The target is a bacterial SRPBCC family protein.

Target sequence: MGPVSAEIDIDAPRERVFAILADLSNRPAFCDHFQREFRLQRIDPVGVGATARFRVEAPFFHFWMESVLETVEAPHLIVERGRGARIDRMPVGTSWELSEAGGGMTEVRVGFWTEPRHHLDRFKDALMPAGWHRRQWRRALERLRGIAEGEDRIERLHVAGASPL

Starting minibinder sequence: HKEEIARKLARAKELTRQAFETEDKEERKAILYELIATIIQLIKIDEKYGVLTKEQADEDMAYVLSWLEQVNAQ

Co-folded model of the target and the binder:
Amino acid sequence: MGPVSAEIDIDAPRERVFAILADLSNRPAFCDHFQREFRLQRIDPVGVGATARFRVEAPFFHFWMESVLETVEAPHLIVERGRGARIDRMPVGTSWELSEAGGGMTEVRVGFWTEPRHHLDRFKDALMPAGWHRRQWRRALERLRGIAEGEDRIERLHVAGASPL
Amino acid sequence: HKEEIARKLARAKELTRQAFETEDKEERKAILYELIATIIQLIKIDEKYGVLTKEQADEDMAYVLSWLEQVNAQ
């Protein structure tokens, strides 16, 4: 399946949004509508080599996946590589691209792709069509926006001295 | 055997399309059972003609049988 993508503008600094994405412990908070039973596989959830396993809630079937942060280039790029429950069965990739959108806003673009190797893999792609993937990632972006904008508001209040304790 | 593989792939694609278009749960369940049966046949053909090793075919069968269990639970 070729790349599918979704985009959103987030009213928060790029560094805040990037820090949320680069720490896999945050992932369930915006992906648990389709990435269930999310489990960290390494003690350190941050940066290159951070690894998680989760169950994908596909339309008719569930699939176990493992994902690794492969590229983490602050403040603008994260690339994740994944595979099915068996090692390297069907490689998948997820990219997060962050750019400045003006006015202190961040544009986040998520991309997702699969790399089928034989016809069972192509069939798995058919069970999770591009439109379904795009809807899941769009919802993930909306939930990420809520988290990032909420954290940014709290941080601004602390910097302004609203909570001196 | 290329024609047989191509015919079963086309059948699996059609059954997938029908599953997405069917709203009735019992009708969809029957479609998913036939879909799983078609994929099992493809795995066996692939093993028979050396497209998959026995180990690869056993792995694929385990995945498909897990899908059968999921359909049974629906």
């Amino acid at each position: 399946m070729g790349p599918v993508s979704a985009e959103i503008d987030i009213d928060a600094p790029r560094e805040r949004v990037f820090a949320i994405l680069a720490d896999l412990s945050n992932r369930p908070a915006f992906c648990d509508h389709f990435q269930r039973e999310f489990r960290l596989q390494r003690i350190d959830p941050v940066g290159v080599g951070a690894t998680a396993r989760f169950r994908v809630e596909a339309p008719f079937f569930h699939f176990w996946m493992e994902s690794v942060l492969e590229t983490v280039e602050a403040p603008h790029l994260i690339v994740e590589r994944g595979r099915g429950a068996r090692i390297d069965r069907m490689p998948v990739g997820t990219s997060w691209e962050l750019s400045e959108a003006g006015g202190g806003m961040t544009e986040v673009r998520v991309g997702f792709w699969t790399e089928p190797r034989h016809h069972l893999d192509r069939f798995k792609d058919a069970l999770m069509p591009a439109g379904w993937h795009r809807r899941q990632w769009r919802r993930a972006l909306e939930r990420l926006r809520g988290i990032a904008e909420g954290e940014d508001r709290i941080e601004r209040l602390h910097v302004a001295g609203a909570s001196p304790l | 055997h290329k024609e047989e593989i191509a015919r079963k792939l086309a059948r699996a694609k059609e059954l997938t399309r029908q599953a997405f278009e069917t709203e009735d749960k019992e009708e969809r369940k029957a479609i998913l059972y036939e879909l799983i049966a078609t994929i099992i046949q493809l795995i066996k053909i692939d093993e028979k003609y050396g497209v998959l090793t026995k180990e690869q075919a056993d792995e694929d069968m385990a995945y498909v049988l897990s899908w059968l269990e999921q359909v049974n639970a629906q």

Nothing here is measured in a laboratory: every structure and every effect on binding is a computed prediction.

## Mutant 1: F20->A

In the starting design, F20 on binder helix 1 rests against target P59, F60, L127 and P129. With F20->A, the modelled complex seems more loosely bound, and the starting design remains the running best. The mutant cannot be placed reliably on the target. A methyl group probably leaves bare much of the nonpolar patch that the ring covers.

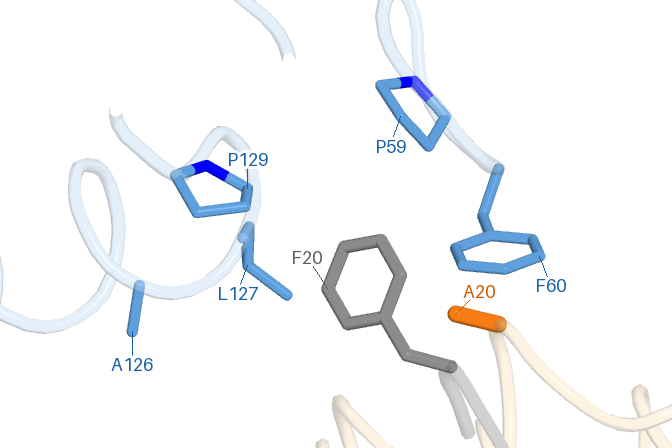
F20->A near target P59, F60, L127 and P129, with the old side chain gray, the new one orange and target residues blue. These views use one predicted model apiece and draw its polar contacts as dashes; the text goes by what most predictions agree on, which may be fewer bonds.

## Mutant 2: A62->Q

Binder A62, on helix 3, has no consistent contact with the target. After A62->Q, the predicted affinity is about the same, and alanine stays. Glutamine finds no lasting partner either, which likely explains the indifference.

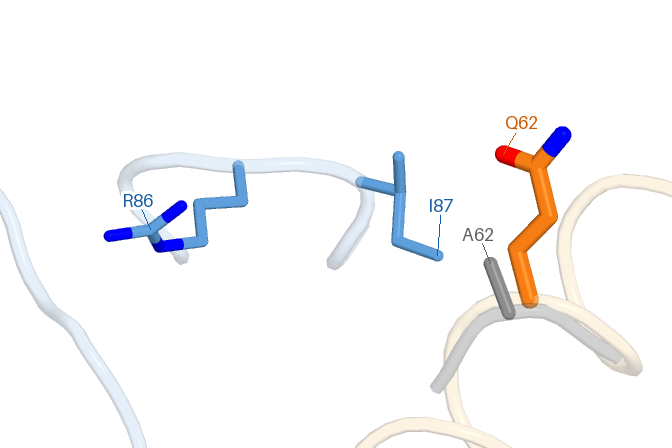
A62->Q with target R86 and I87.

## Mutant 3: E59->D

On binder helix 3, E59 forms a salt bridge with target R89. The E59->D mutant is predicted to be inconsequential and is set aside. The shorter aspartate lies against target I87 instead, while binder Y63 gains contact with target D88 and binder Q70 adds a hydrogen bond to target H62. These gains may offset the lost bridge.

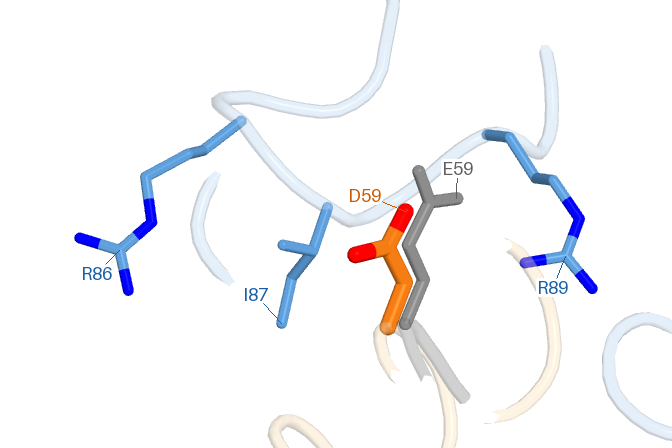
E59->D with target R86, I87 and R89.

## Mutant 4: L35->F

Binder L35, on helix 2, touches target F123. When it comes to L35->F, predicted binding stays about where it was, so leucine is retained. The ring reaches both F123 and L127 of the target. Binder L9 and Y63 also gain contacts, but binder W67 loses target F123, suggesting that packing is redistributed without net benefit.

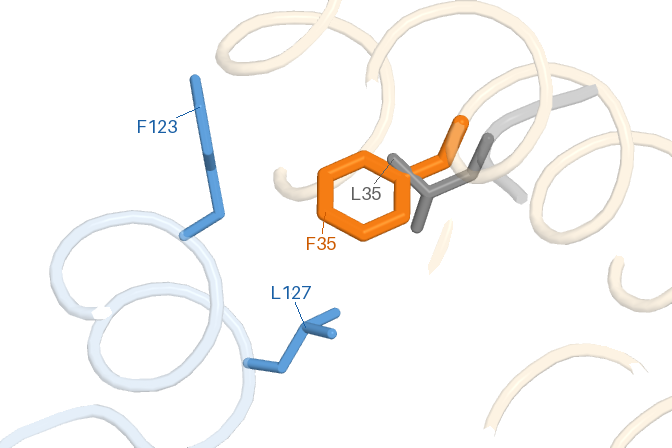
L35->F with target F123 and L127.

## Mutant 5: F20->L

F20->L puts a branched aliphatic group in place of the binder ring that meets target P59, F60, L127 and P129. The computed verdict is destabilizing for binding, and phenylalanine stays. No dependable bound arrangement emerges, but the result suggests that hydrophobic character alone is insufficient here.

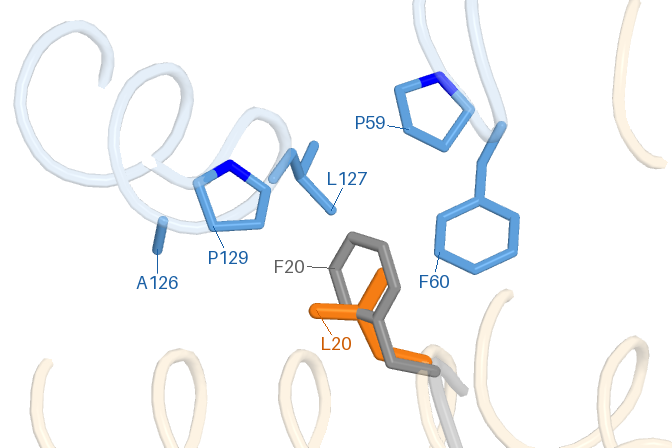
F20->L with target P59, F60, L127 and P129.

## Mutant 6: F20->I

F20->I offers the same target patch a side chain that branches closer to the backbone. This binder is predicted to underperform the running best and is dropped. Its placement is again uncertain. Since alanine, leucine and isoleucine all fall short, the target's prolines and F60 probably favor a broad aromatic face.

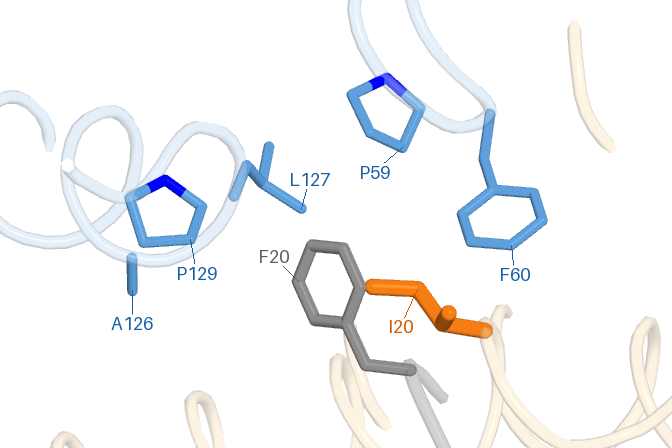
F20->I with target P59, F60, L127 and P129.

## Mutant 7: Q56->W + Q70->I

On binder helix 3, Q56 grazes target R89, while Q70 lies against target F61 and H62 and hydrogen bonds to the H62 backbone. With Q56->W + Q70->I, the modelled complex seems more loosely bound, and neither substitution is kept. The new contacts are too uncertain to read. Isoleucine cannot supply that hydrogen bond, but either substitution could be responsible.

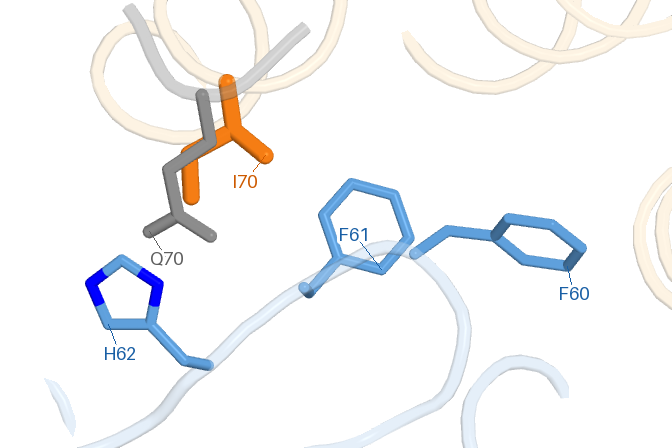
Q70->I with target F60, F61 and H62.

## Mutant 8: K13->F

Binder K13, on helix 1, makes no persistent target contact. After K13->F, the predicted affinity is far higher, and this mutant becomes the running best. The ring settles against target R122, F123 and A126. Elsewhere in the binder, L42 and Y63 gain interactions while D60, V71 and Q74 lose some. The likely benefit is that a flexible, charged side chain gives way to one that buries more of the target helix.

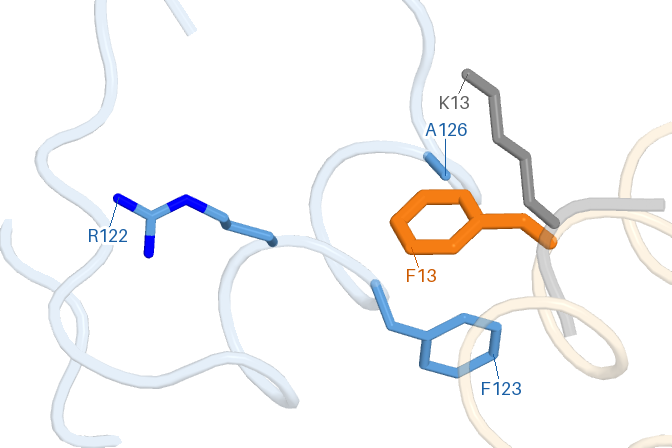
K13->F with target R122, F123 and A126.

## Mutant 9: E59->Q

In the running best, binder E59 rests on target I87. The E59->Q mutant is computed to be detrimental and is discarded. Glutamine keeps that contact, so packing does not explain the loss. Given that aspartate is tolerated in the starting design, a negative charge near target R86 and R89 may be useful.

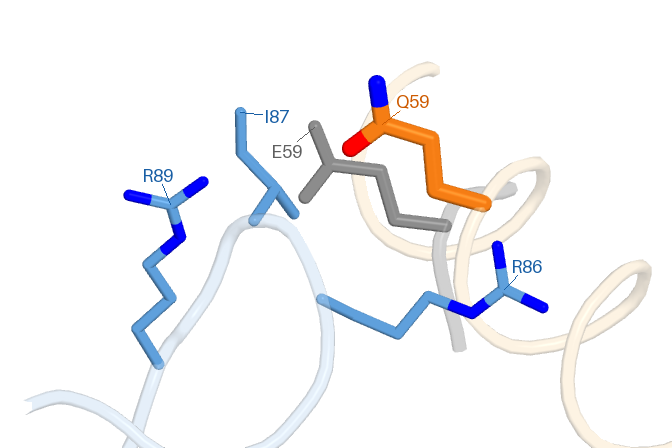
E59->Q with target R86, I87 and R89.

## Mutant 10: A19->L + I39->Q

A19 on binder helix 1 touches target F60, and I39 on helix 2 touches target F123. As for A19->L + I39->Q, predicted binding gets much worse, and both are rejected. Each new residue keeps its partner, but among other rearrangements binder F13 loses target F123 and binder L32 moves from target F60 to F61. Crowding by leucine or burial of a polar amide could be at fault; the pair does not separate them.

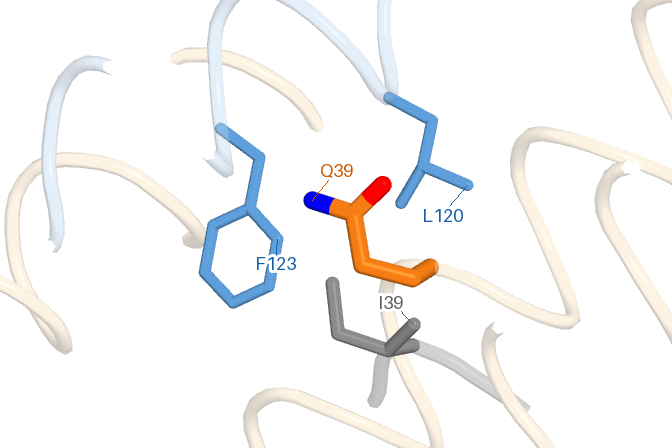
I39->Q with target L120 and F123.

## Mutant 11: Q56->E

Binder Q56 now lies against target R89. For Q56->E, the prediction is destabilizing for binding, and glutamine stays. Glutamate still touches R89 but forms no salt bridge with it. The contacts leave the loss unexplained, though repulsion from the binder's own E59 and D60 is possible.

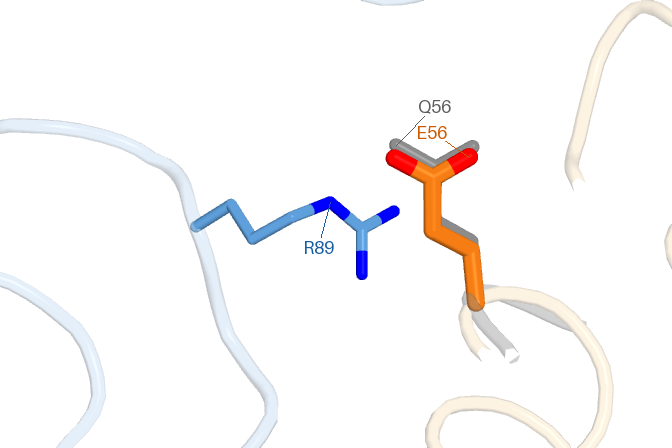
Q56->E with target R89.

## Mutant 12: T16->I

On binder helix 1, T16 contacts target A126. With T16->I, the binder is predicted to outperform the running best and takes its place. Isoleucine spans target F123, A126 and L127. Binder L9, F20 and L32 gain nonpolar contacts as I5, L35 and I36 lose some. Exchanging a hydroxyl for hydrocarbon plausibly suits this oily face of the target helix.

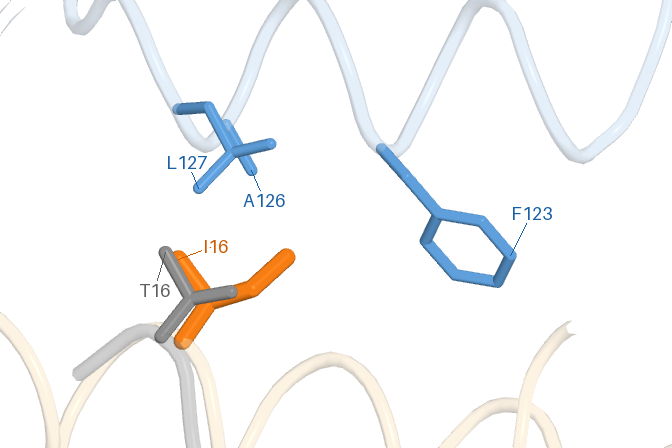
T16->I with target F123, A126 and L127.

## Mutant 13: L52->E

L52 sits in a binder loop with no regular target partner. With L52->E, the modelled complex seems less tightly bound, so leucine remains. Glutamate only brushes target H118, which hardly accounts for the decline. The leucine may instead help hold the binder's own helices together.

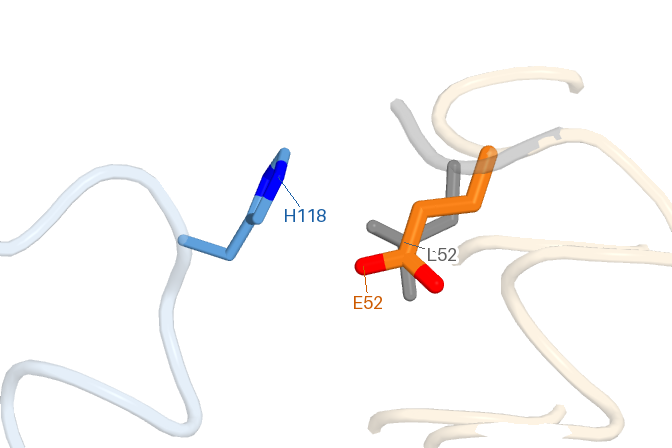
L52->E with target H118.

## Mutant 14: L35->D

Binder L35 now makes only glancing contact with target L127. After L35->D, the expected affinity is far lower, and the substitution is dropped. Aspartate finds no stable partner, the binder shifts, and its L9, A12 and F20 lose target H119, F123 and L127 respectively. With phenylalanine tolerated earlier, the likely problem is a charge in the hydrophobic packing that supports the interface.

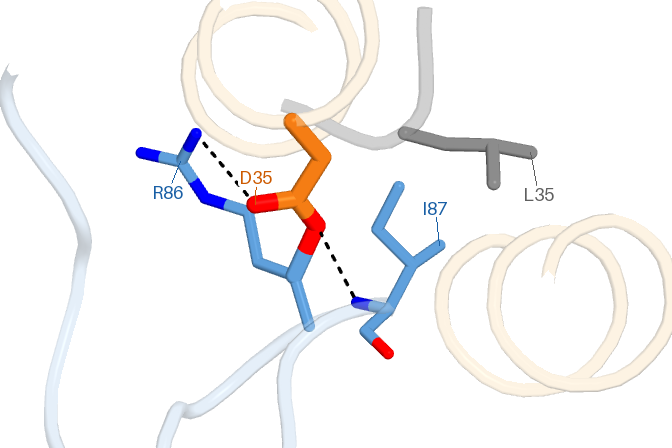
L35->D with target R86 and I87, the old binder laid onto the new pose.

## Mutant 15: D46->E + Y63->I

D46 on binder helix 2 hydrogen bonds to target H119. Y63 on helix 3 contacts target F63, I87, D88, L120 and K124, with a hydrogen bond to D88. The D46->E + Y63->I mutant is predicted to be beneficial and becomes the running best. Glutamate preserves the H119 bond, while isoleucine touches only I87, D88 and L120. The reduced contacts do not explain the gain, and neither substitution can be credited alone.

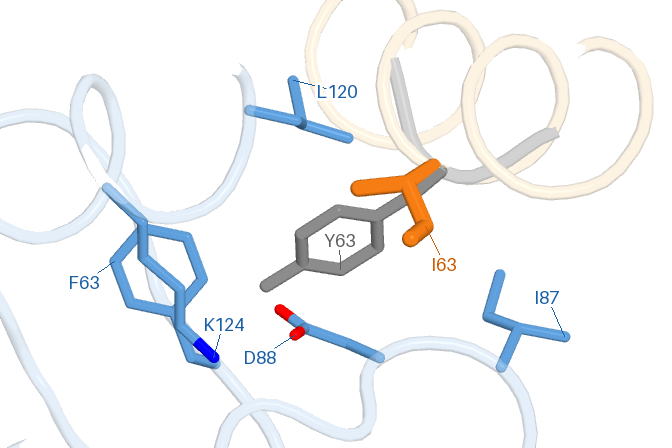
Y63->I with target F63, I87, D88, L120 and K124.

## Mutant 16: I39->R

Binder I39 leans on the ring of target F123. In the case of I39->R, predicted binding gets much worse, and isoleucine is retained. Arginine reaches target L120 and F123, but binder L9 loses target H119 and binder F20 loses target L127. Burying a long, charged group here is probably costly, consistent with the earlier pair containing I39->Q.

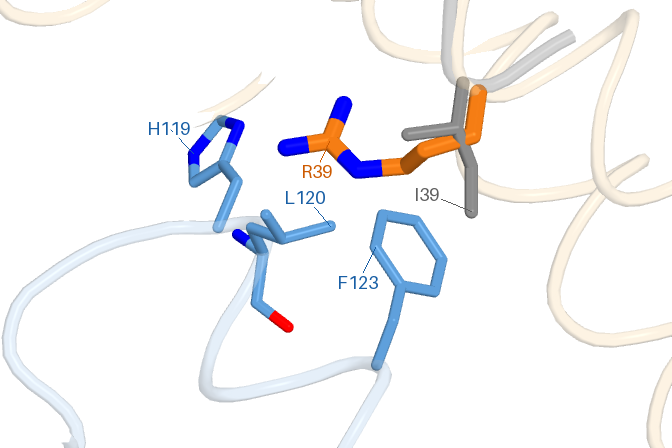
I39->R with target H119, L120 and F123.

## Mutant 17: L9->V

On binder helix 1, L9 meets target H119 and F123. The computed verdict on L9->V is stabilizing for binding, making this the running best. Valine keeps both partners, and binder D60 gains a hydrogen bond to target H118. The smaller side chain may let the surfaces seat more comfortably.

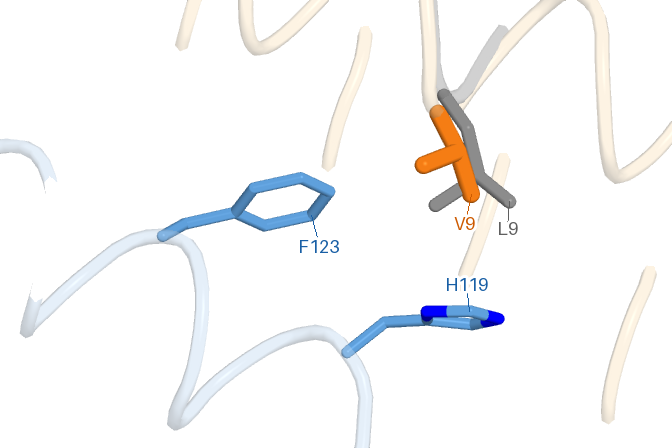
L9->V with target H119 and F123.

## Mutant 18: Q70->S

Binder Q70 touches target F61 and H62, hydrogen bonding to both the backbone and side chain of H62. With Q70->S, the binder is expected to underperform the running best, which stands. Serine retains only the F61 contact, apparently being too short to reach H62.

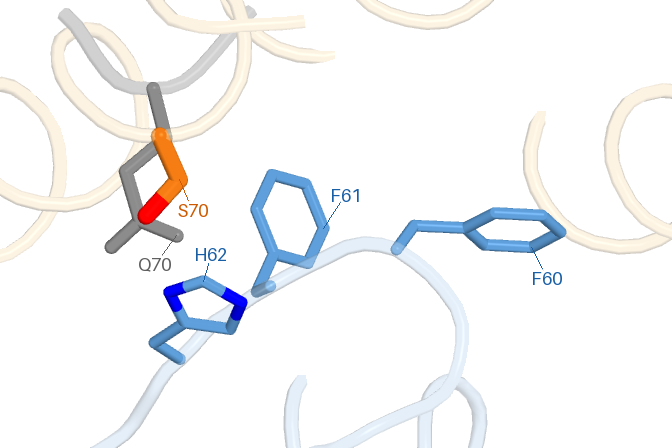
Q70->S with target F60, F61 and H62.

## Mutant 19: Q70->M

Q70->M replaces the same binder glutamine, beside target F61 and H62, with a nonpolar side chain of similar length. The modelled complex seems about as tightly bound, and glutamine stays. Methionine touches both residues without hydrogen bonds, suggesting that reach and packing can suffice here.

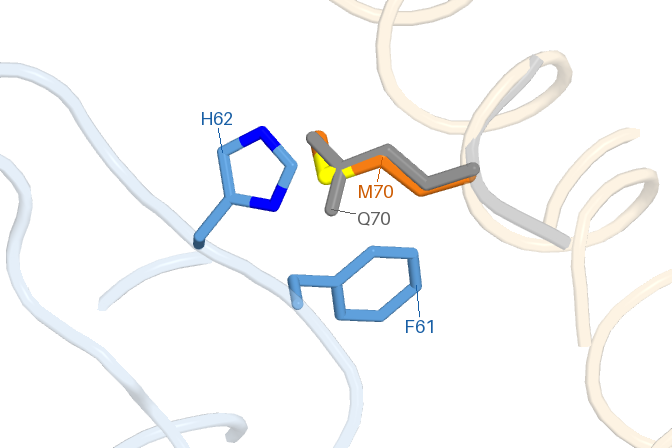
Q70->M with target F61 and H62.

## What the target wants

The best design overall is mutant 17, carrying L9->V + K13->F + T16->I + D46->E + Y63->I. It is predicted to bind far better than the starting design, with a confidently modelled interface.

Final sequence: HKEEIARKVARAFELIRQAFETEDKEERKAILYELIATIIQLIKIEEKYGVLTKEQADEDMAIVLSWLEQVNAQ

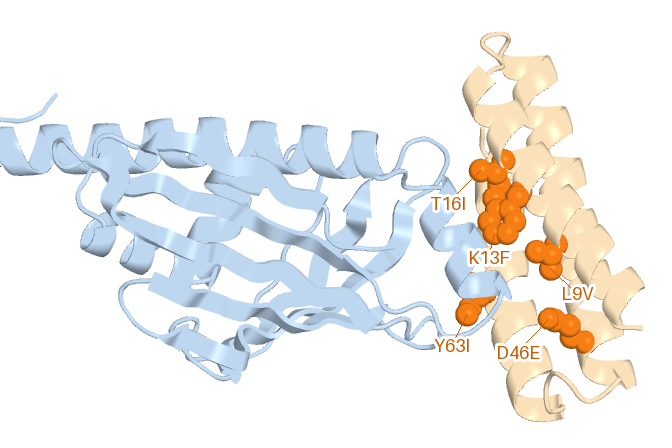
The final complex, with the target pale blue, the binder pale orange and side chains that differ from the start as orange spheres.

The predictions favor a hydrophobic surface wrapped around target F123 and its helix. On the binder, this means phenylalanine at 13, isoleucine at 16 and a compact valine at 9, supported by A12, I39 and L42. At the target loop from P59 to F61, they favor an aromatic ring at binder position 20, with A19 and L32 alongside. Binder W67 spans both regions, although no mutant tests it.

Toward the edges, the predictions favor a side chain at binder position 70 long enough to lie along target F61 and H62, an acid at 59, and glutamine over glutamate at 56. Binder E46 and I63 are supported only as a pair.

The substitutions to avoid are smaller aliphatic residues at binder position 20, serine at 70, glutamate at 52 and, above all, charge at 35 or 39. Even a binder position that scarcely touches this target can need a nonpolar side chain to sustain predicted binding.